# Side-chain preferences of a minibinder for a Clostridium RNA-binding protein

The site on this RNA-binding protein from Clostridium poses a mixed chemical problem. Nonpolar side chains lie among charged ones, mostly on loops, so a binder must cover greasy surface without stranding polar groups away from water. The binder examined here is an 82-residue minibinder that meets the site with two helices.

Target sequence: MEKKTFLDIFKDHDKNYISSIYEDIELCKNIEIPIYTKEFVTPDIYMNIKNSQSKLGVFVHGTGVFADCERKMLCFSTNTYETLDYDIHVVKIKNKSKFKDLKHKDYLGSIMALGVKRSLFGDLVVKGDACFVPMTRSVSQYVQDNLTTIGNCPCTIDRIDTSSEDIPKIEFEEKIIMVTSLRLDNVVPSICNMSRAKGTDLISNSSVLLNYLKCNRKDKLIEMKDTITIRGFGKYKINSIEGETSKGRIKLLIGKYI

Starting binder sequence: MKELIKEMKKLVHELFDFIKELMAGKYPISESQLKSALELAEMGKFQIVRFFKNIKELDPDDIRKALKKIKKRLKKAKKEVN

Computed backbone of the complex, before any changes:
Amino acid sequence: MEKKTFLDIFKDHDKNYISSIYEDIELCKNIEIPIYTKEFVTPDIYMNIKNSQSKLGVFVHGTGVFADCERKMLCFSTNTYETLDYDIHVVKIKNKSKFKDLKHKDYLGSIMALGVKRSLFGDLVVKGDACFVPMTRSVSQYVQDNLTTIGNCPCTIDRIDTSSEDIPKIEFEEKIIMVTSLRLDNVVPSICNMSRAKGTDLISNSSVLLNYLKCNRKDKLIEMKDTITIRGFGKYKINSIEGETSKGRIKLLIGKYI
Amino acid sequence: MKELIKEMKKLVHELFDFIKELMAGKYPISESQLKSALELAEMGKFQIVRFFKNIKELDPDDIRKALKKIKKRLKKAKKEVN
């Protein structure tokens, strides 16, 4: 794939940032060892690059540590047999205040206030009195050395292994929906509890993202583990088929991102 | 320039292969020796990848000097694990 074509896919993103990713891909092809991005890309970037891997001439890998994470560090490779070794640690930020609960926005704001770019860390997951966030070794050290409070609350910082059992799961609001088929124009109205005509309008008006990318194909078949974002309604993971009704409608277990 | 790129590619592959052998447990060495050899090889690999990414901005003679140092360190590390 030519550089111009690659840049056009991401015209809404910073050109220098996208160009550096293309250069990493070309370097991987030229020297034939795994090449890692230093930043965590947003899921739309990951999905576009992953979907283009055959045209790019590389295998595209990514991790953000958490199951169902959105932000991922990328790795490019020329084969599927290489062991990948991402430079990622999980920072655990523990709230030491006994009288104030901290939310996702509080942790995010305090990290950003250190001058750390948003792309230098992954998703934040708050569990109990702690926030978990993936970072490179160097970024995690900078945060550990400089982050003493979240807002006005004192905090402590630990770095934990990506395989630790302490790493939380992303939370979902689960429910069962009934659909006549796995077509997008059947699934969207059922998620939103609206008429098929209204759901089709959302798809046609580019108000629906399938796996973080605009999708205006009403007949597109969804697959398990797909993510559907619907403007005005939310973001939904399609988890599994749970069976059929007596009339042959499909029962889908879905999860709404909280 | 073509010859320098060839040397860089050869050396980065030697470092990558050495890292793979170390991670696979090929050498009967202590955990401390393994950690030291991995750090040295990873640093060499990182330096060469950085040279590739900045090749237009770096002086070829400075790169050649750095490659000689990386080669020497790799040769020493390979002797210590055998």

All structures and all changes in binding are computed predictions, and none has been checked by experiment. Each mutant is made from, and compared with, the best design so far, called the parent.

## Helix 2 and the target's aspartates

Glu42Ser shortens and neutralizes a helix 2 side chain that lies near the like charge of target Asp85. The bottom line on this edit is much poorer predicted binding. The mutant cannot be placed reliably on the target, so its contacts offer no explanation, and the starting design remains the parent.

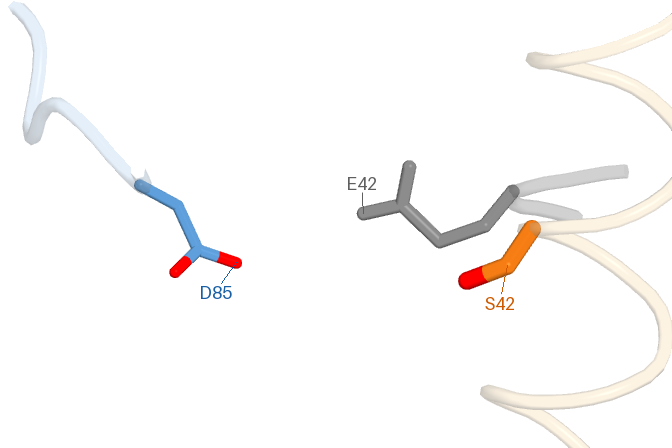
Glu42Ser near target Asp85, overlaid on the parent's pose, with the old side chain gray, the new one orange and the target residue blue. Throughout, dashed lines are the polar contacts of just the one model drawn; the description keeps to bonds found in a majority of the models.

The next mutant combines Ile19Asn, at a helix 1 position with no stable target contact, and Lys53Arg, on helix 2. Binder Lys53 forms a salt bridge with target Asp24 and rests against target Leu27. Together, these edits are predicted to favor binding, and both are carried forward. Arg53 keeps the salt bridge, hydrogen-bonds to the backbone of target Tyr36 and lies against target Lys38 despite their like charges. Binder Asn19 finds no steady partner here, so arginine's broad, donor-rich end group is the likelier cause, although the edits are not tested separately.

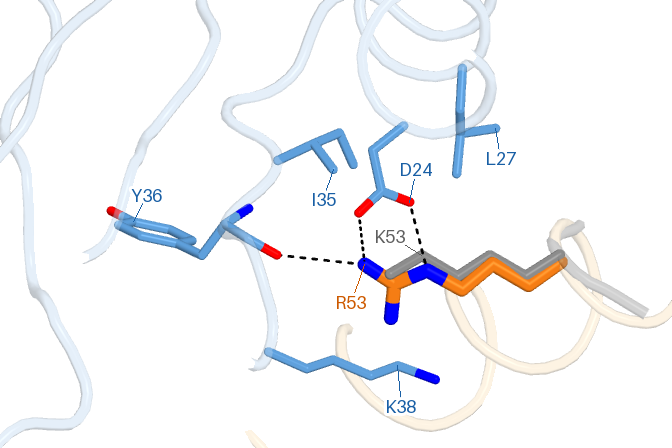
Lys53Arg with target Asp24, Leu27, Tyr36 and Lys38.

Glu42Ser is now made in the new parent, where the glutamate still sits close to target Asp85. This binder should hold the target more avidly than the parent, and the edit is kept. Ser42 hydrogen-bonds to that aspartate, plausibly turning a repulsion into an attraction. The same edit thus fares oppositely in two backgrounds, and its benefit appears to depend on binder Asn19, Arg53 or both.

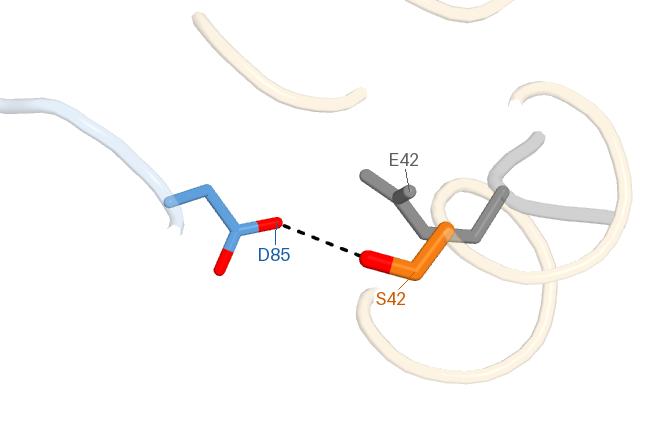
Glu42Ser beside target Asp85.

## The nonpolar patch and neighboring target Lys38

Val12Leu enlarges a helix 1 residue that packs against target Ile33. Swap in leucine and the design ends up a far weaker predicted binder. Leu12 only grazes target Ile31 and Ile33, and binder His13 loses its packing against target Glu32. The shorter valine probably fits the space better, and it stays.

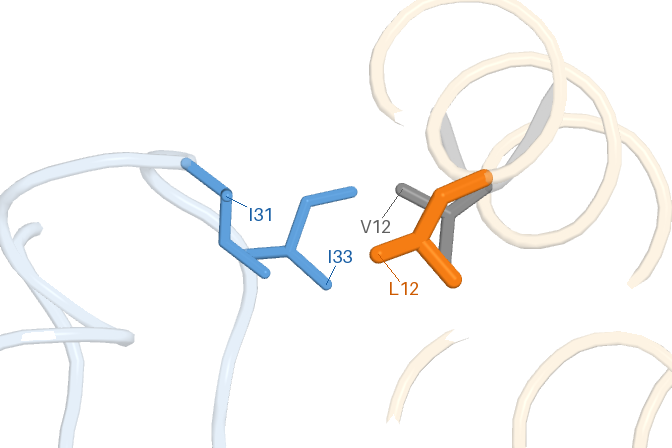
Val12Leu with target Ile31 and Ile33.

Arg50Asp reverses the charge of a helix 2 residue that has no lasting contact with the target. Its computed effect on binding is a probable improvement, and the mutant becomes the parent. Asp50 forms a salt bridge with target Lys38, and binder Phe46 gains contact with target Tyr36. Binder Arg53 also lies near that lysine, so the carboxylate may offset a local excess of positive charge.

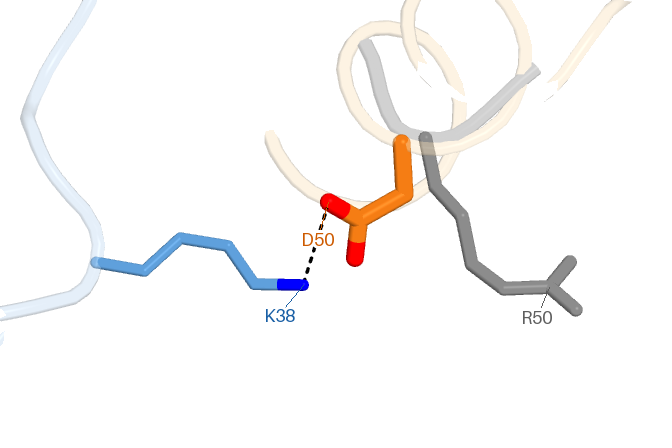
Arg50Asp with target Lys38.

Val12Phe and Val49Phe put aromatic rings in place of valines that touch target Ile33 and Ile35, respectively. Should both edits be made, recognition of the target is expected to deteriorate sharply. Phe12 meets target Ile33 and Pro34, while Phe49 shifts to target Tyr36. Some contacts form elsewhere, but binder His13 and Asn19 lose hydrogen bonds and binder Asp50 loses its salt bridge. The added bulk may push the helices out of position, and the parent is retained.

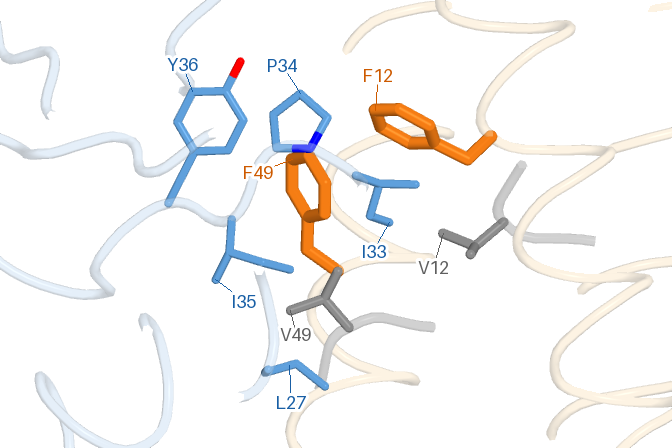
Val12Phe and Val49Phe with target Ile33, Pro34, Ile35 and Tyr36.

Phe52Trp enlarges a helix 2 ring that covers target Leu27 and Ile31, while Arg53Glu reverses the charge paired with target Asp24. The bottom line is much poorer predicted binding, and neither edit is kept. No dependable bound arrangement emerges. Repulsion between the new glutamate and target Asp24 is a reasonable suspect, but the larger ring could also contribute.

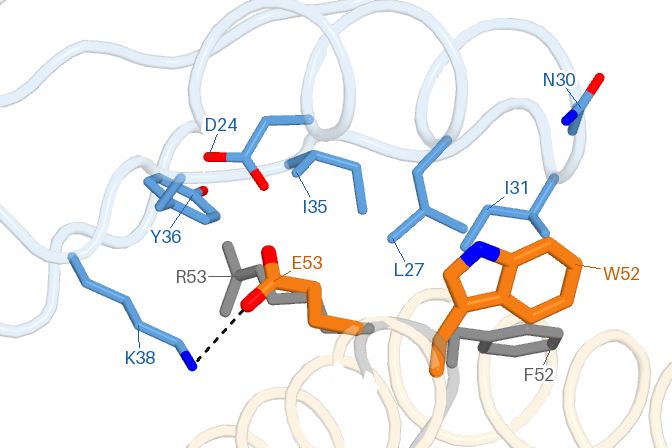
Phe52Trp and Arg53Glu with target Asp24, Leu27, Ile31 and Lys38.

## Contacts along both binder helices

Phe16Lys and Met23Glu add charges to helix 1. In the parent, Phe16 lies against target Ile33 and Pro34, and Met23 against target Thr83 and Asp85. These edits within the binding region strongly disfavor modelled binding and are dropped. Lys16 forms a salt bridge with target Glu82 and a hydrogen bond to the backbone of target Glu32. However, binder Glu23 hardly reaches target Thr83, and binder Asn19 loses its hydrogen bond to target Asp85. The new polar contacts apparently cannot repay the lost packing and an added acid near an acidic loop.

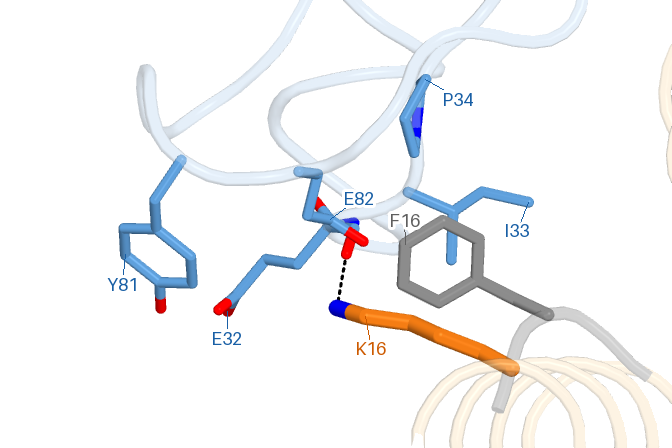
Phe16Lys with target Glu32, Ile33, Pro34 and Glu82.

Lys9His, Glu39Gln and Arg53Tyr are made together. On helix 1, Lys9 touches target Ile31, and on helix 2, Glu39 and Arg53 form salt bridges with target Arg137 and Asp24, respectively. The mutant should bind far less avidly than the parent, which stands. His9 still touches the isoleucine, Gln39 has no regular partner, and Tyr53 lies along target Glu23, Asp24 and Leu27, hydrogen-bonding to the aspartate. The salt bridge of binder Asp50 also disappears, so lost charge pairing is a likely cause.

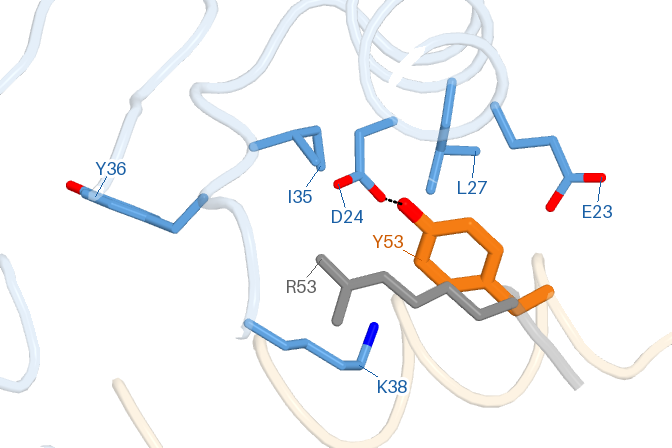
Arg53Tyr with target Glu23, Asp24, Leu27 and Tyr36.

Lys9Val alters the same contact with target Ile31, and its companion Asp50Ile replaces the partner of target Lys38. With these swapped in, the design ends up a much weaker binder in the prediction and is set aside. Val9 keeps the isoleucine contact, whereas Ile50 makes no consistent contact. The missing salt bridge fits the earlier benefit of Arg50Asp, though a cost at binder position 9 cannot be excluded.

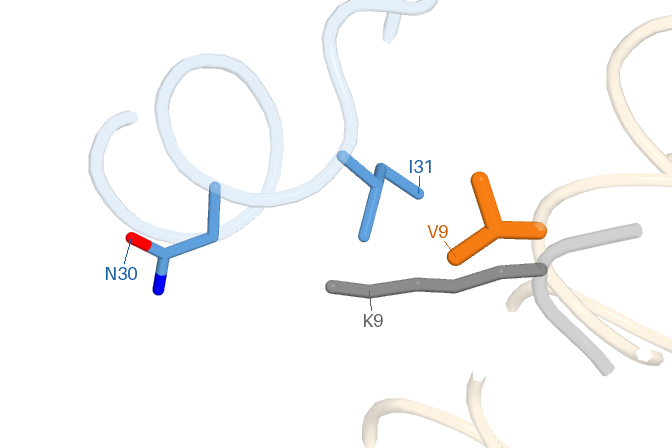
Lys9Val with target Asn30 and Ile31.

## The target's central loop and its flanks

Phe16Leu, Lys45Thr and Val49Asn span both helices. Binder Phe16 covers target Ile33 and Pro34, Lys45 brushes target Asp85, and Val49 rests on target Ile35. The predicted effect is a probable improvement, and all three edits are carried forward. Asn49 keeps the packing on target Ile35 and adds hydrogen bonds to the backbone of target Pro34 and Tyr36. Leu16 still meets that proline, and Thr45 only skims the tyrosine. Binder Lys9 takes over from His13 in bonding to the backbone of target Ile31, while binder Asn19 releases target Asp85. An amide can both donate and accept hydrogen bonds, which probably suits this loop backbone, but no mutant isolates its contribution.

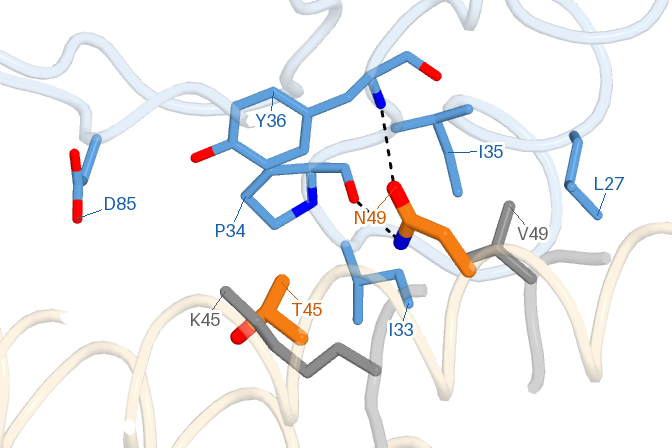
Val49Asn and Lys45Thr with target Pro34, Ile35, Tyr36 and Asp85.

Arg53Tyr, now alone, replaces the arginine that engages target Asp24, Lys38 and the Tyr36 backbone. Should this edit be made, recognition is predicted to deteriorate greatly, so arginine stays. Tyr53 reaches the same residues, but a neutral hydrogen bond replaces the salt bridge to the aspartate. Binder Lys9, Glu39 and Phe52 also lose contacts. This suggests that the positive charge matters beyond hydrogen bonding alone.

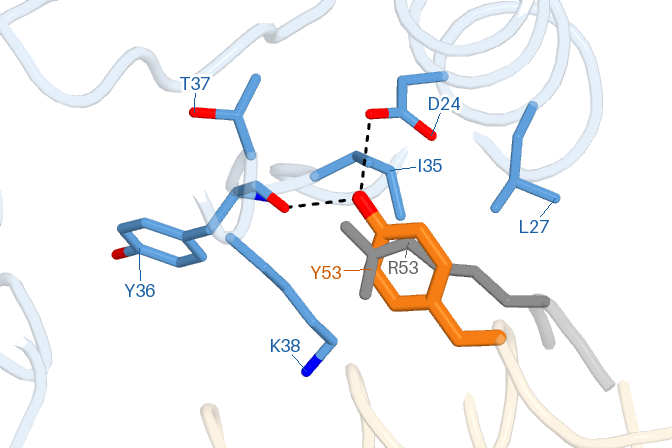
Arg53Tyr with target Asp24, Leu27, Tyr36 and Lys38.

Lys35Phe is next paired with Arg53Tyr. Binder Lys35, on helix 2, packs and forms a salt bridge with target Asp161, while Arg53 pairs with target Asp24. The bottom line on the pair is far poorer computed binding, and the parent is unchanged. The mutant's position on the target is uncertain. Because Arg53Tyr is already costly alone, the effect of Lys35Phe remains unresolved.

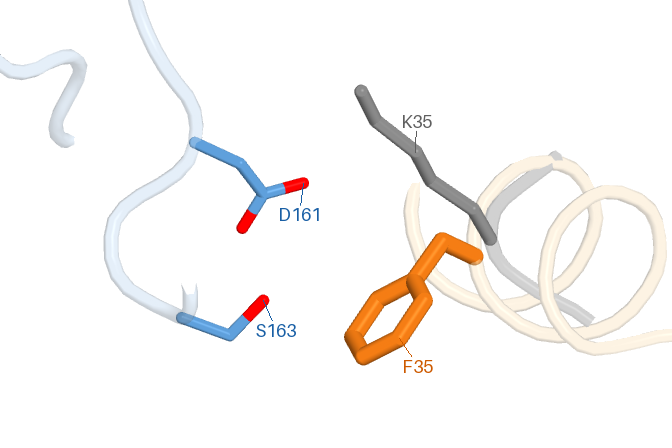
Lys35Phe near target Asp161 and Ser163, overlaid on the parent's pose.

His13Met changes a helix 1 residue that now makes only glancing contact with target Glu32 and Ile33. This edit has a roughly neutral influence on predicted binding and is not adopted. Met13 lightly touches target Ile33, Pro34 and Tyr81, and binder Lys9 loses its packing on target Ile31. Neither histidine nor methionine engages firmly in this background, which may explain the tolerance.

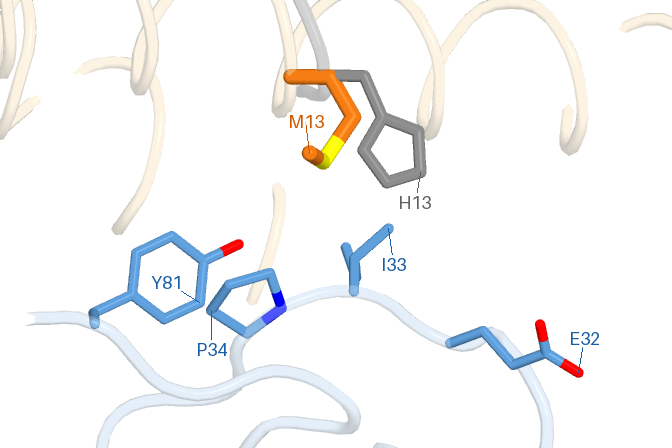
His13Met with target Glu32, Ile33, Pro34 and Tyr81.

Asn49Gln, Asp50Arg and Arg53Met alter the helix 2 cluster that holds the target's loop backbone, Lys38 and Asp24. This mutant is expected to bind much less avidly than the parent and is discarded. It yields no trustworthy model of the complex. The edits remove the charges needed for the cluster's salt bridges and lengthen the amide side chain, and any of these changes could be responsible.

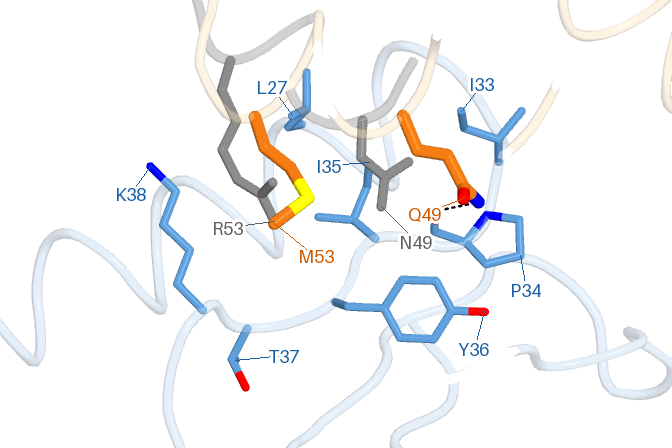
Asn49Gln and Arg53Met with target Leu27, Pro34, Ile35, Tyr36 and Lys38.

## Around target Arg137, Tyr36 and Ile31

Glu39Tyr replaces the helix 2 carboxylate that pairs with target Arg137. Swap in tyrosine and the mutant is predicted to bind much like the parent, which is retained. Tyr39 hydrogen-bonds to the arginine and lies against it. Binder Met43 loses contact with that arginine, while binder Met23 gains contact with target Leu84. The ring and its hydroxyl seem to compensate for the salt bridge.

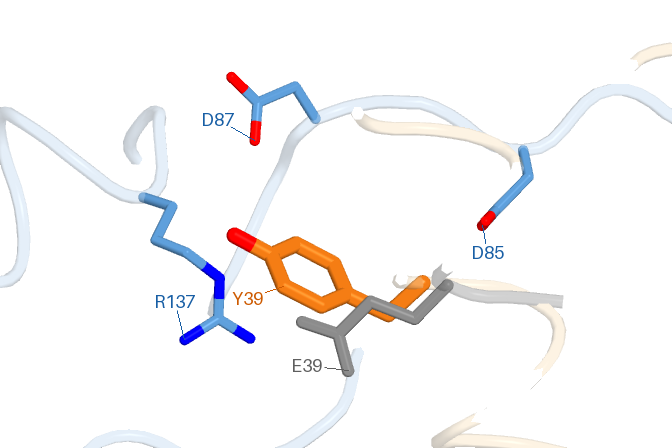
Glu39Tyr with target Asp85, Asp87 and Arg137.

Phe46Arg puts a charge in place of a helix 2 ring nestled against target Tyr36, Tyr86 and Asp87. The modelled effect is a probable impairment, and a large one, so phenylalanine stays. Arg46 still touches target Tyr36 and Asp87 and hydrogen-bonds to the backbone of target Thr37 and Tyr86. However, the salt bridge between binder Asp50 and target Lys38 is lost. A new cation near that lysine may disturb the pairing while also sacrificing aromatic packing.

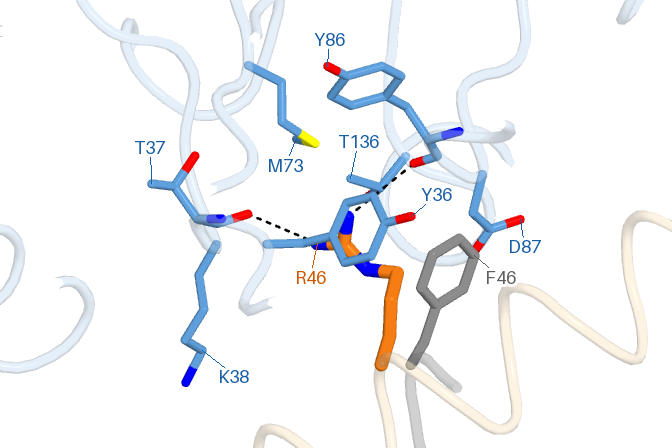
Phe46Arg with target Tyr36, Thr37, Lys38, Tyr86 and Asp87.

Lys9Leu replaces a helix 1 residue that lies across target Ile31 and Ile33 and hydrogen-bonds to the backbone of the former. Should this edit be made, recognition is expected to deteriorate, and lysine is kept. Leu9 makes only faint contact with target Ile31. Lysine probably fits because its long hydrocarbon stem covers the isoleucines while its amine reaches the backbone.

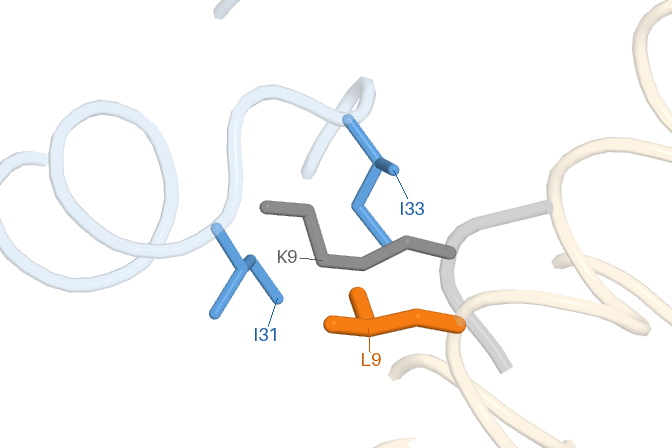
Lys9Leu with target Ile31 and Ile33.

## The interface as a whole

The best design of the series carries Phe16Leu, Ile19Asn, Glu42Ser, Lys45Thr, Val49Asn, Arg50Asp and Lys53Arg. It is predicted to bind far better than the starting design, and its interface is modelled with confidence.

Best binder sequence: MKELIKEMKKLVHELLDFNKELMAGKYPISESQLKSALELASMGTFQINDFFRNIKELDPDDIRKALKKIKKRLKKAKKEVN

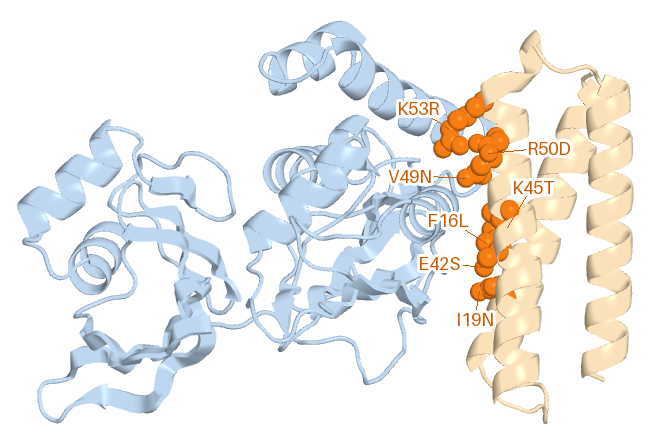
The whole final complex, with the target pale blue, the binder pale orange and the side chains that differ from the start as orange spheres.

The predictions favor a binder whose helix 2 complements the target's charges, with arginine at position 53 for target Asp24 and aspartate at 50 for target Lys38. Serine at 42 suits target Asp85, though only in the background containing binder Asn19 and Arg53. Asparagine at 49 appears to suit the target's loop backbone, on the evidence of a combined mutant. Binder position 39 accepts glutamate or tyrosine opposite target Arg137, and binder Lys35 pairs with target Asp161, although it is not tested alone.

The favored packing comes from binder Phe46 against target Tyr36 and Tyr86, and from binder Val12, Leu16 and Phe52 over target Leu27, Ile31, Ile33 and Pro34. Lysine at binder position 9 adds both reach and a hydrogen bond, while position 13 tolerates histidine or methionine. The predictions argue against extra bulk at binder position 12, arginine at 46, and loss of the charge at 50 or 53. Less certainly, they disfavor larger side chains at 49 and charges at 16 and 23. New contacts tend to help when they leave the existing salt bridges intact.